# Shaping a minibinder against a DUF2262 protein

Near the end of the target chain sits an arginine, a long, positively charged residue on a strand, flanked by glutamates. The target is a DUF2262 domain-containing protein from Flavobacteriales, possibly just one domain of it, and the binder is an 84-residue minibinder.

Target sequence: MKTKRNKHQVLTKFGEILFEEYEFQNEWIAKIPDDNYEISFIIENKIDWDLIKQIVEELIDKKKNLTEIAESVLIPFYKSIFNNEYQEREGYFELICIEIKKYDGNYENFKCEINLCFAIHSKTNFVMDPYATYSCTFLKEYYNYVLAKVEREI

Starting binder: MALYRVTATQDIVSKDPDRPKRTVKITIEAEVSDEENLATIITDVIARVKAEAIRALLTAGDLDDPDLIISDKKTFELEPLSAN

In silico complex, binder last:
């Protein structure tokens, strides 16, 4: 028997974003319009949707900057694991998800811990690491995000 | 430039799920001045934790667990030391 997923629509300055509740994953998940990544956060009994809206808008706005920082450390991280020369023209990291791990505060002054999750793609027929997930955890301090952790996981 | 505590973590796991994992950590303090310097630090600390994990695995091999492997999970953490 299929269960209906709870849905909540958030109106952002980047368009309408539909969050769906995934009970098995214990997450609310939204696909970002005109892009290939998702934003997620943990299911809670009471959700401050105004706060979620503010966080999501900021993450979309800062996505380019955060992914650039993440790539700058993921490349040497990858090279250190595989003892390879990495060439950007032959491979790239694709953002697949931003996970909001922790958040607190209000729409004017919030703190959060976010995890940017990437897949690595090869532009050649050589498959180097096709099933690994690479992630970078950022902590929001004041107005800036500070990189705190880098992981590779299969 | 800022001073950071940099920690790399490598787990050694058994294919037998009833056996506990073992964790190897390498922690250093390093000044991070730019992206190239950070890349050097990452490369060094990951190489060190990898070497230490291999040494631990070889030692465990003498203790007769043929199912031990170096986990595919790699973790690298940064903690600022001079933010106070």
């Amino acid at each position: 028997m299929k269960t209906k997923r709870n849905k909540h629509q958030v109106l952002t300055k980047f368009g309408e974003i539909l969050f769906e509740e995934y009970e098995f994953q214990n997450e609310w998940i939204a696909k970002i319009p005109d892009d290939n990544y998702e934003i997620s956060f943990i299911i809670e009994n009471k959700i401050d949707w105004d706060l979620i809206k503010q966080i999501v808008e900021e993450l979309i706005d800062k996505k380019k900057n955060l992914t650039e920082i993440a790539e700058s450390v993921l490349i040497p991280f990858y090279k250190s694991i595989f003892n390879n020369e990495y060439q950007e023209r032959e491979g790239y990291f694709e953002l697949i998800c931003i996970e909001i791990k922790k958040y607190d505060g209000n729409y004017e002054n919030f703190k959060c811990e976010i995890n940017l999750c990437f897949a690595i793609h090869s532009k050649t027929n050589f498959v180097m690491d096709p099933y690994a997930t690479y992630s970078c955890t950022f902590l929001k301090e004041y107005y800036n995000y500070v990189l705190a952790k880098v992981e590779r996981e299969i | 430039m800022a001073l950071y505590r940099v920690t790399a973590t490598q787990d050694i796991v058994s294919k037998d799920p009833d056996r506990p994992k073992r964790t190897v950590k390498i922690t250093i303090e390093a000044e991070v001045s730019d992206e190239e310097n950070l890349a050097t630090i990452i490369t060094d600390v990951i190489a060190r934790v990898k070497a230490e994990a291999i040494r631990a695995l070889l030692t465990a091999g003498d203790l007769d667990d043929p199912d031990l492997i170096i986990s595919d999970k790699k973790t690298f953490e940064l903690e600022p030391l001079s933010a106070n």

That arginine is the target's Arg152. Every structure and effect on binding here is a prediction model's presumably reasonable guess, and none is measured. Each candidate alters the template, meaning the best binder so far, so changed residues always belong to the binder.

## Candidate 1

With glutamate 52 to phenylalanine in place, the binder is predicted to bind worse. An aromatic ring replaces a charge on the first helix. Neither version has a reliable placement on the target, so contacts cannot explain the decline.

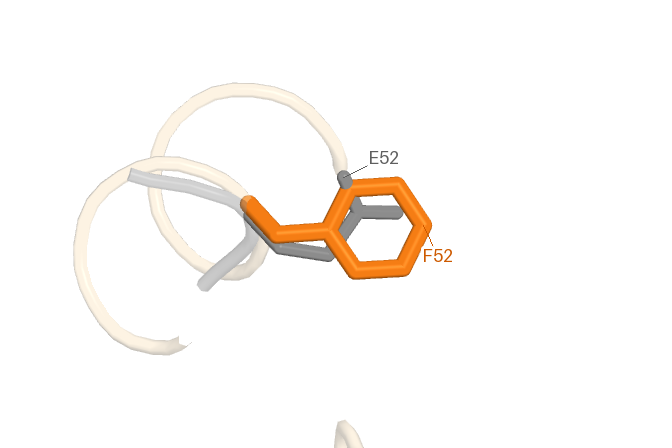
Glutamate 52 to phenylalanine, with the old side chain gray and the new orange; target residues, blue in close-ups, are too distant to appear. Throughout, dashed lines are the polar contacts of just the one model drawn; a bond that most other predictions lack is treated as absent in the text.

## Candidate 2

Predicted affinity following isoleucine 42 to aspartate turns out lower. Aspartate is short, charged and a poor helix former, so it may unsettle the first helix, but there is no dependable interface to inspect.

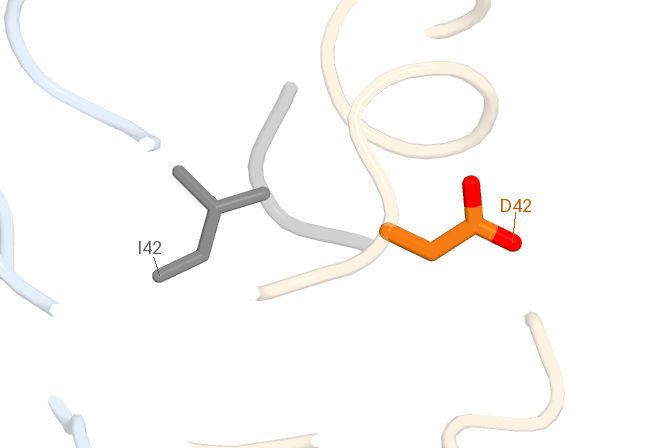
Isoleucine 42 to aspartate, with no target residue near enough to draw.

## Candidate 3

Our model estimates that isoleucine 42 to glutamate diminishes binding. Placement stays uncertain. Glutamate suits helices better than aspartate, so their shared decline suggests that the trouble is trading a hydrophobic side chain for an acid.

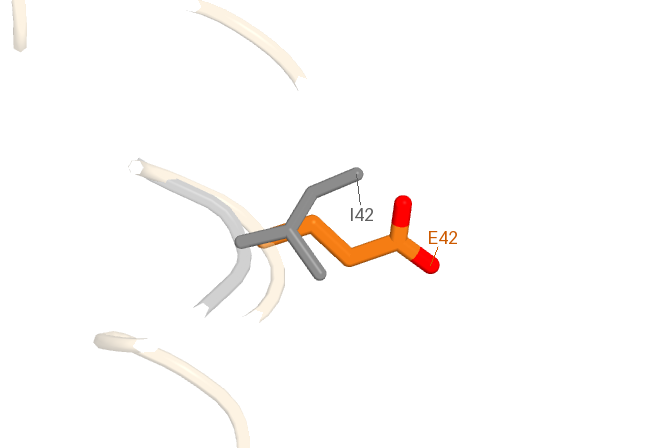
Isoleucine 42 to glutamate, with no target residue in drawing range.

## Candidate 4

With leucine 78 to tyrosine, the binder is expected to bind worse. Its third strand gains a larger, partly polar side chain, but no trustworthy contacts emerge to explain the result.

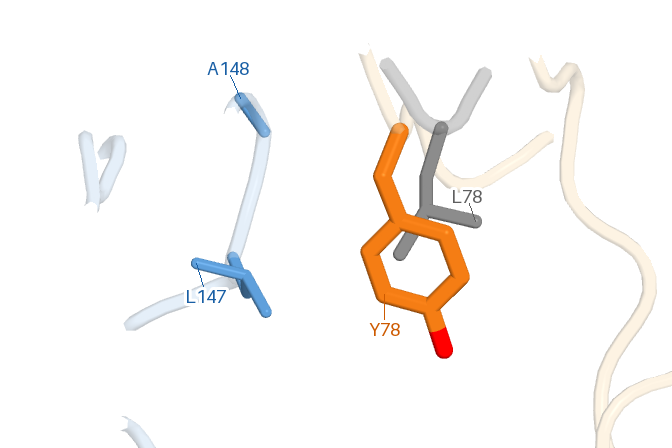
Leucine 78 to tyrosine, beside target Leu147 and Ala148.

## Candidate 5

Following lysine 50 to arginine, lysine 74 to isoleucine and phenylalanine 76 to serine, computed affinity is lower. The first helix keeps its charge, while the third strand loses a charge and an aromatic ring. Placement remains unresolved, and no single change can be blamed.

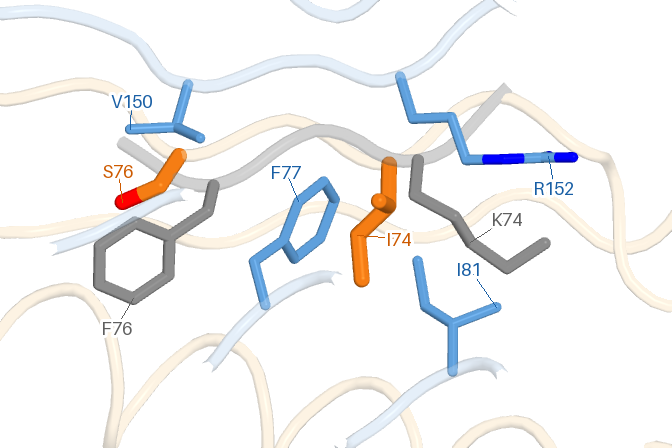
Lysine 74 to isoleucine and phenylalanine 76 to serine, with target Phe77, Ile81, Val150 and Arg152.

## Candidate 6

Our model estimates that leucine 38 to tyrosine, isoleucine 46 to tyrosine and lysine 74 to methionine together weaken binding. The first helix gains bulky rings and the third strand loses a charge, again without interpretable contacts. The starting design remains the template.

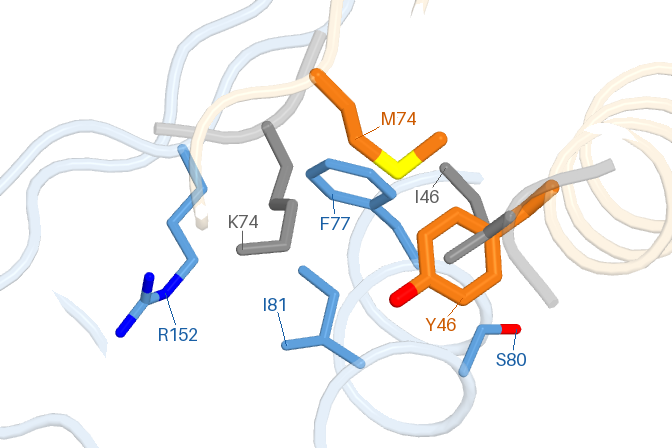
Lysine 74 to methionine and isoleucine 46 to tyrosine, with target Phe77, Ser80, Ile81 and Arg152.

## Candidate 7

With aspartate 72 to proline in place, the binder is predicted to bind better, and a well-defined complex appears. Pro72, in the loop before the third strand, makes a backbone hydrogen bond to target Arg152 and rests against target Ile154. Aspartate's short side chain can compete for nearby backbone hydrogen bonds, so removing it may free the loop to meet the target. This candidate becomes the template.

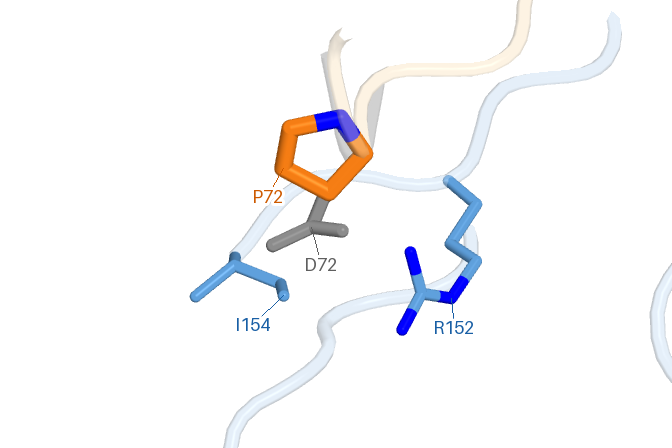
Aspartate 72 to proline, beside target Arg152 and Ile154.

## Candidate 8

Following glutamate 35 to methionine, lysine 73 to arginine and glutamate 77 to proline, predicted affinity turns out far lower. In the template's loops, Glu35 hydrogen-bonds to target Ser72, and Lys73 forms salt bridges with target Glu151 and Glu153. On the third strand, Glu77 lies against target Lys149. The candidate has no reliable placement. Methionine may forfeit the hydrogen bond and proline may distort the strand, but these effects are not separated.

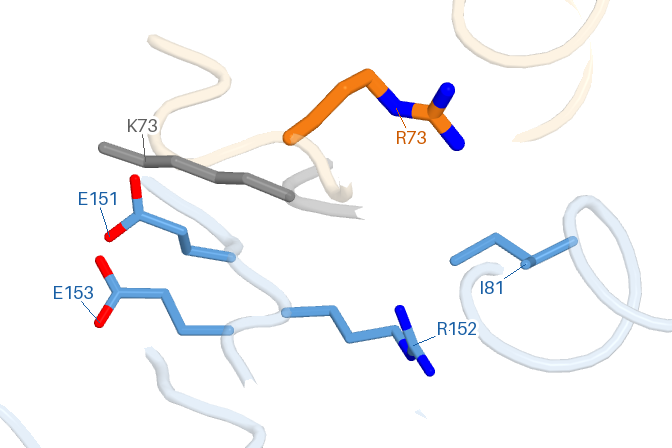
Lysine 73 to arginine, overlaid on the template's pose with target Ile81, Glu151, Arg152 and Glu153.

## Candidate 9

Our model estimates that isoleucine 46 to threonine, lysine 74 to leucine and threonine 75 to arginine greatly diminish binding. Previously, Ile46 touches target Ser80, Lys74 lies against target Phe77 and Ile81, and Thr75 hydrogen-bonds to target Glu151. With helix and strand altered together, the complex becomes uncertain, and this candidate alone cannot identify the cause.

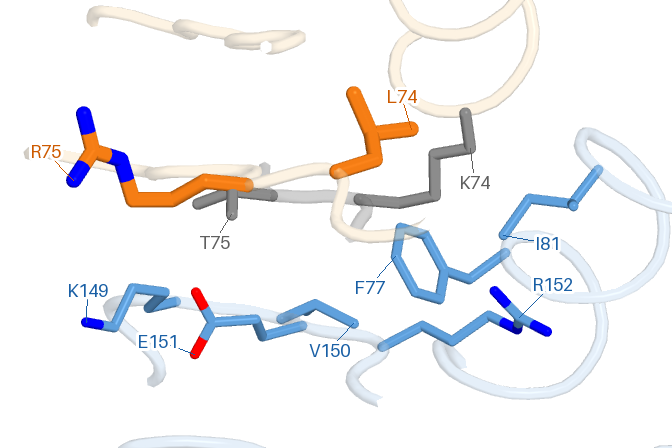
Lysine 74 to leucine and threonine 75 to arginine, overlaid on the template's pose near target Phe77, Ile81, Lys149 and Glu151.

## Candidate 10

With leucine 38 to threonine, the binder is expected to bind far worse. Leu38 reaches from the first helix to target Val73, whereas the threonine version has no settled placement. Threonine is shorter, more polar and less comfortable in helices, which suggests that leucine's hydrophobic fit matters here.

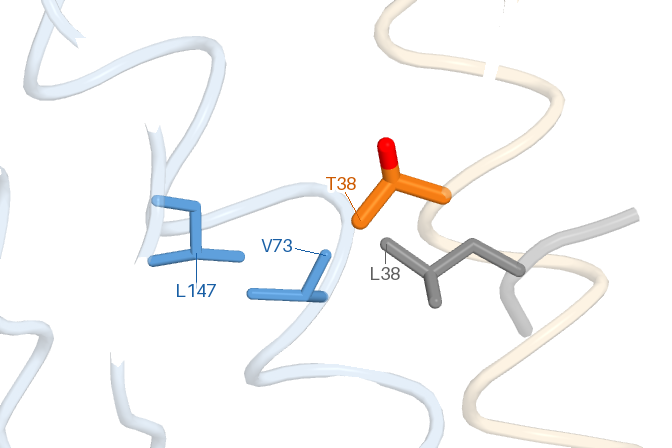
Leucine 38 to threonine, with target Val73 and Leu147.

## Candidate 11

Computed affinity following arginine 48 to tyrosine is far lower. Arg48, on the first helix, makes no consistent target contact, yet replacing it leaves the complex unresolved. Contacts do not explain this; an effect on the binder's own fold is possible.

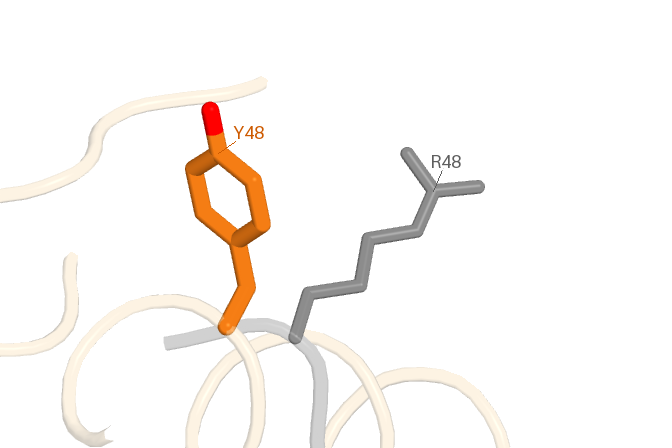
Arginine 48 to tyrosine, with no target residue close enough to show.

## Candidate 12

Our model estimates that leucine 38 to phenylalanine, proline 72 to glutamine and threonine 75 to isoleucine sharply reduce binding. The original residues meet target Val73, Arg152 and Glu151, respectively, while the new contacts are uncertain. Isoleucine lacks threonine's hydrogen-bonding hydroxyl, and phenylalanine may fit poorly in leucine's place, though neither idea is tested alone.

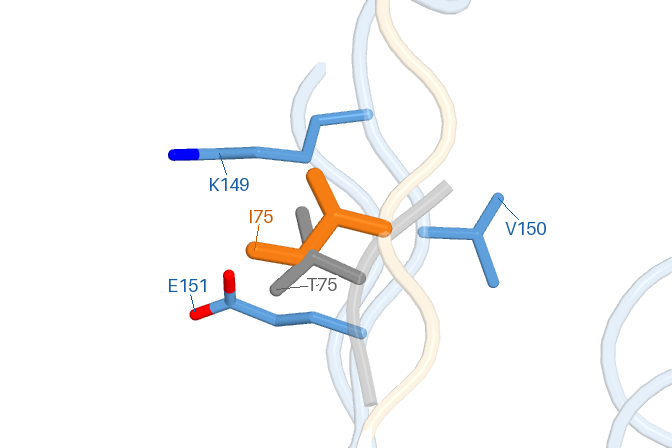
Threonine 75 to isoleucine, with target Lys149, Val150 and Glu151.

## Candidate 13

With glutamate 35 to leucine, isoleucine 46 to lysine and glutamate 77 to isoleucine, the binder is predicted to bind far worse. Contacts with target Ser72, Ser80 and Lys149 give way to an uncertain placement. Losing Glu35's hydrogen bond or bringing a charge against the target helix could each contribute. The template is still candidate 7.

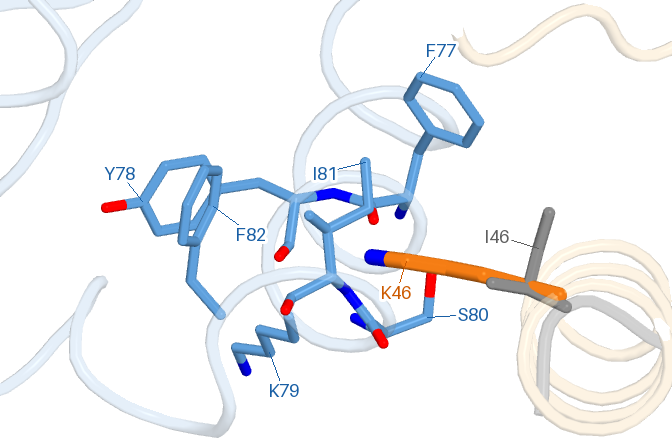
Isoleucine 46 to lysine, overlaid on the template's pose beside target Phe77 through Phe82.

## Candidate 14

Predicted affinity following lysine 74 to leucine alone turns out higher. Like lysine, Leu74 nestles against target Phe77 and Ile81 and pairs its backbone with target Arg152, although it no longer leans on that arginine. Binder Lys50 also gains a hydrogen bond to the backbone of target Ile81. Leucine probably suits this hydrophobic patch because it covers it without bringing a charge.

This becomes the template. Candidate 9 contains the same change, so its decline points to the accompanying changes or their combination. Likewise, candidates 5 and 6 say little about isoleucine or methionine here.

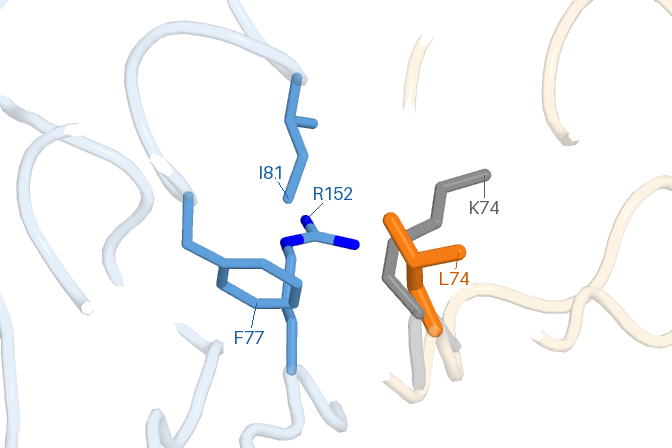
Lysine 74 to leucine, with target Phe77, Ile81 and Arg152.

## Candidate 15

Our model estimates that leucine 38 to tyrosine, proline 72 to threonine and glutamate 77 to glutamine greatly weaken binding. The template's contacts with target Val73, Arg152, Ile154 and Lys149 can no longer be assigned. Candidate 10 makes the loss of Leu38 a reasonable suspect, without clearing the other changes.

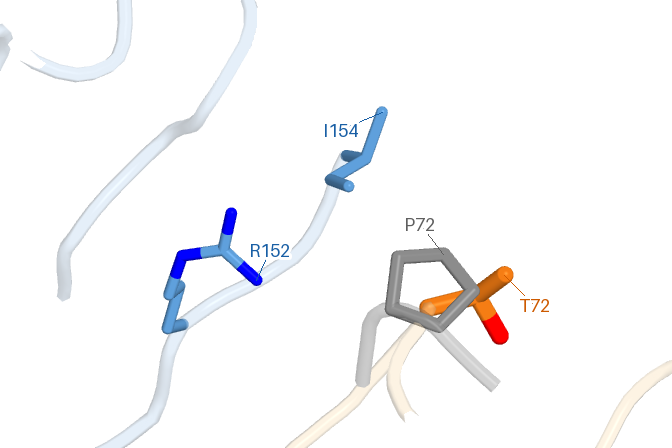
Proline 72 to threonine, beside target Arg152 and Ile154.

## Candidate 16

With proline 72 to glutamate in place, the binder is expected to bind about the same. Proline's contacts with target Arg152 and Ile154 are exchanged for a backbone-to-backbone hydrogen bond with Ile154, and binder Glu35 picks up a hydrogen bond to target Ser72. At least alongside Leu74, this loop position apparently needs no proline ring and tolerates negative charge. The template keeps Pro72.

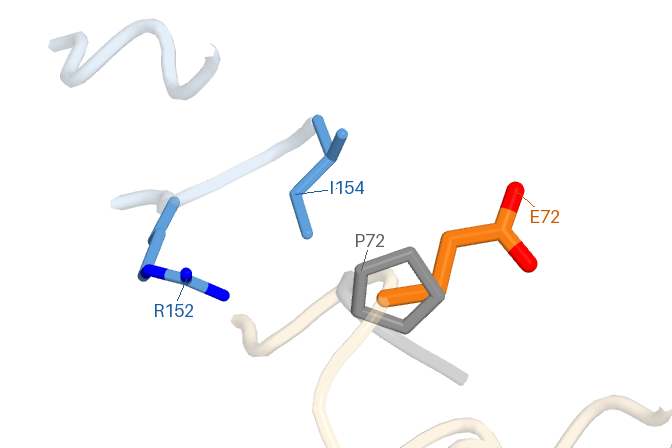
Proline 72 to glutamate, beside target Arg152 and Ile154.

## Candidate 17

Modelled affinity following valine 49 to threonine is far lower. Val49, on the first helix, has no lasting target contact, so contacts do not explain why placement becomes uncertain. The side chains are similar in shape, which hints that the added hydroxyl disturbs the binder's internal packing.

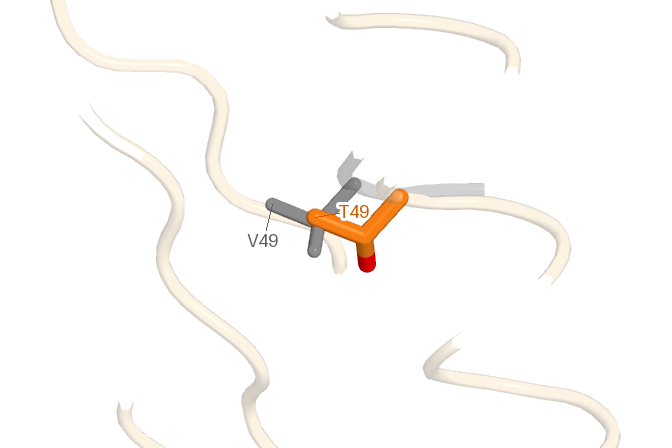
Valine 49 to threonine, with no target residue near enough to draw.

## Candidate 18

Our model estimates that leucine 38 to glutamate, phenylalanine 76 to leucine and leucine 78 to tryptophan greatly diminish binding. In the template, Leu38 meets target Val73. Phe76 and Leu78 pair their backbones with target Val150 and Ala148 while resting against target Val150 and Leu147. No dependable arrangement survives. A charge at a hydrophobic contact, a reshaped strand surface or both could be responsible.

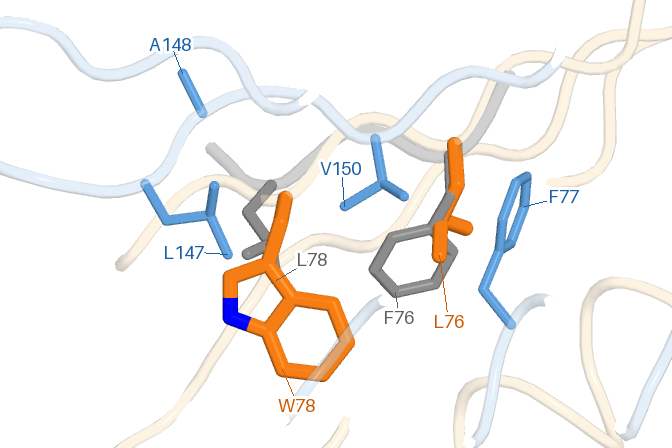
Phenylalanine 76 to leucine and leucine 78 to tryptophan, with target Phe77, Leu147, Ala148 and Val150.

## Candidate 19

With alanine 39 to proline, valine 45 to isoleucine and proline 72 to serine, the binder is predicted to bind better. On the first helix, Pro39 touches target Pro76 as alanine does, and Ile45, like valine, makes no consistent target contact. Ser72 only grazes target Arg152, but binder Ile70 now makes a backbone hydrogen bond to that arginine and settles against target Phe82. Binder Lys73 loses its salt bridge with target Glu151. The new Ile70 contacts may outweigh the losses, though no single change earns the credit. All three are kept.

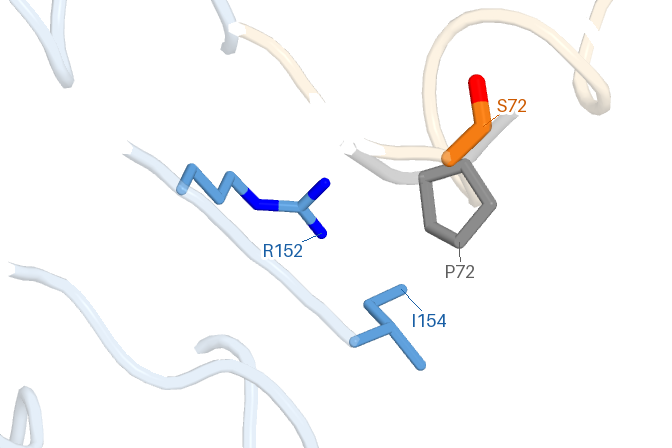
Proline 72 to serine, beside target Arg152 and Ile154.

## The resulting design

Candidate 19 is the best overall, with a confidently modelled interface and far better predicted binding than the start. It differs from the start at Pro39, Ile45, Ser72 and Leu74.

Final binder: MALYRVTATQDIVSKDPDRPKRTVKITIEAEVSDEENLPTIITDIIARVKAEAIRALLTAGDLDDPDLIISSKLTFELEPLSAN

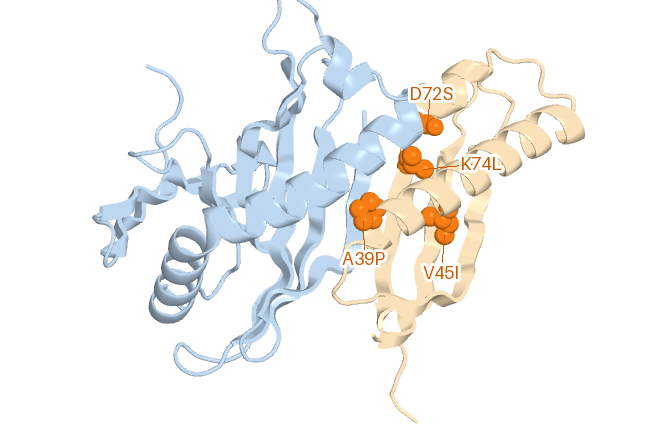
The final complex, with the target pale blue, the binder pale orange and side chains that differ from the start as orange spheres.

## What this target wants

The predictions favor a binder that pairs with the target's strand while covering the neighbouring helix. Binder Leu74, Phe76 and Leu78 make backbone hydrogen bonds with target Arg152, Val150 and Ala148. Their side chains are hydrophobic, with the clearest evidence for leucine against target Phe77 and Ile81. Polar residues alternate with them: binder Lys73, Thr75 and Glu77 meet the target's charged row of Glu153, Glu151 and Lys149.

On the binder's first helix, the favored design presents nonpolar Leu38, Pro39, Ile42 and Ile46 to target Val73, Pro76, Phe77 and Ser80, while Lys50 hydrogen-bonds to the backbone of target Ser80 and Ile81. Binder Ile70 extends the hydrophobic contact to target Phe82. Binder position 72 accommodates proline, glutamate or serine in the settings tried.

The predictions argue against acids at binder position 42, aspartate at 72, and replacing Leu38. They also favor keeping binder Arg48 and Val49, whose replacement proves costly in the model even though neither consistently touches the target.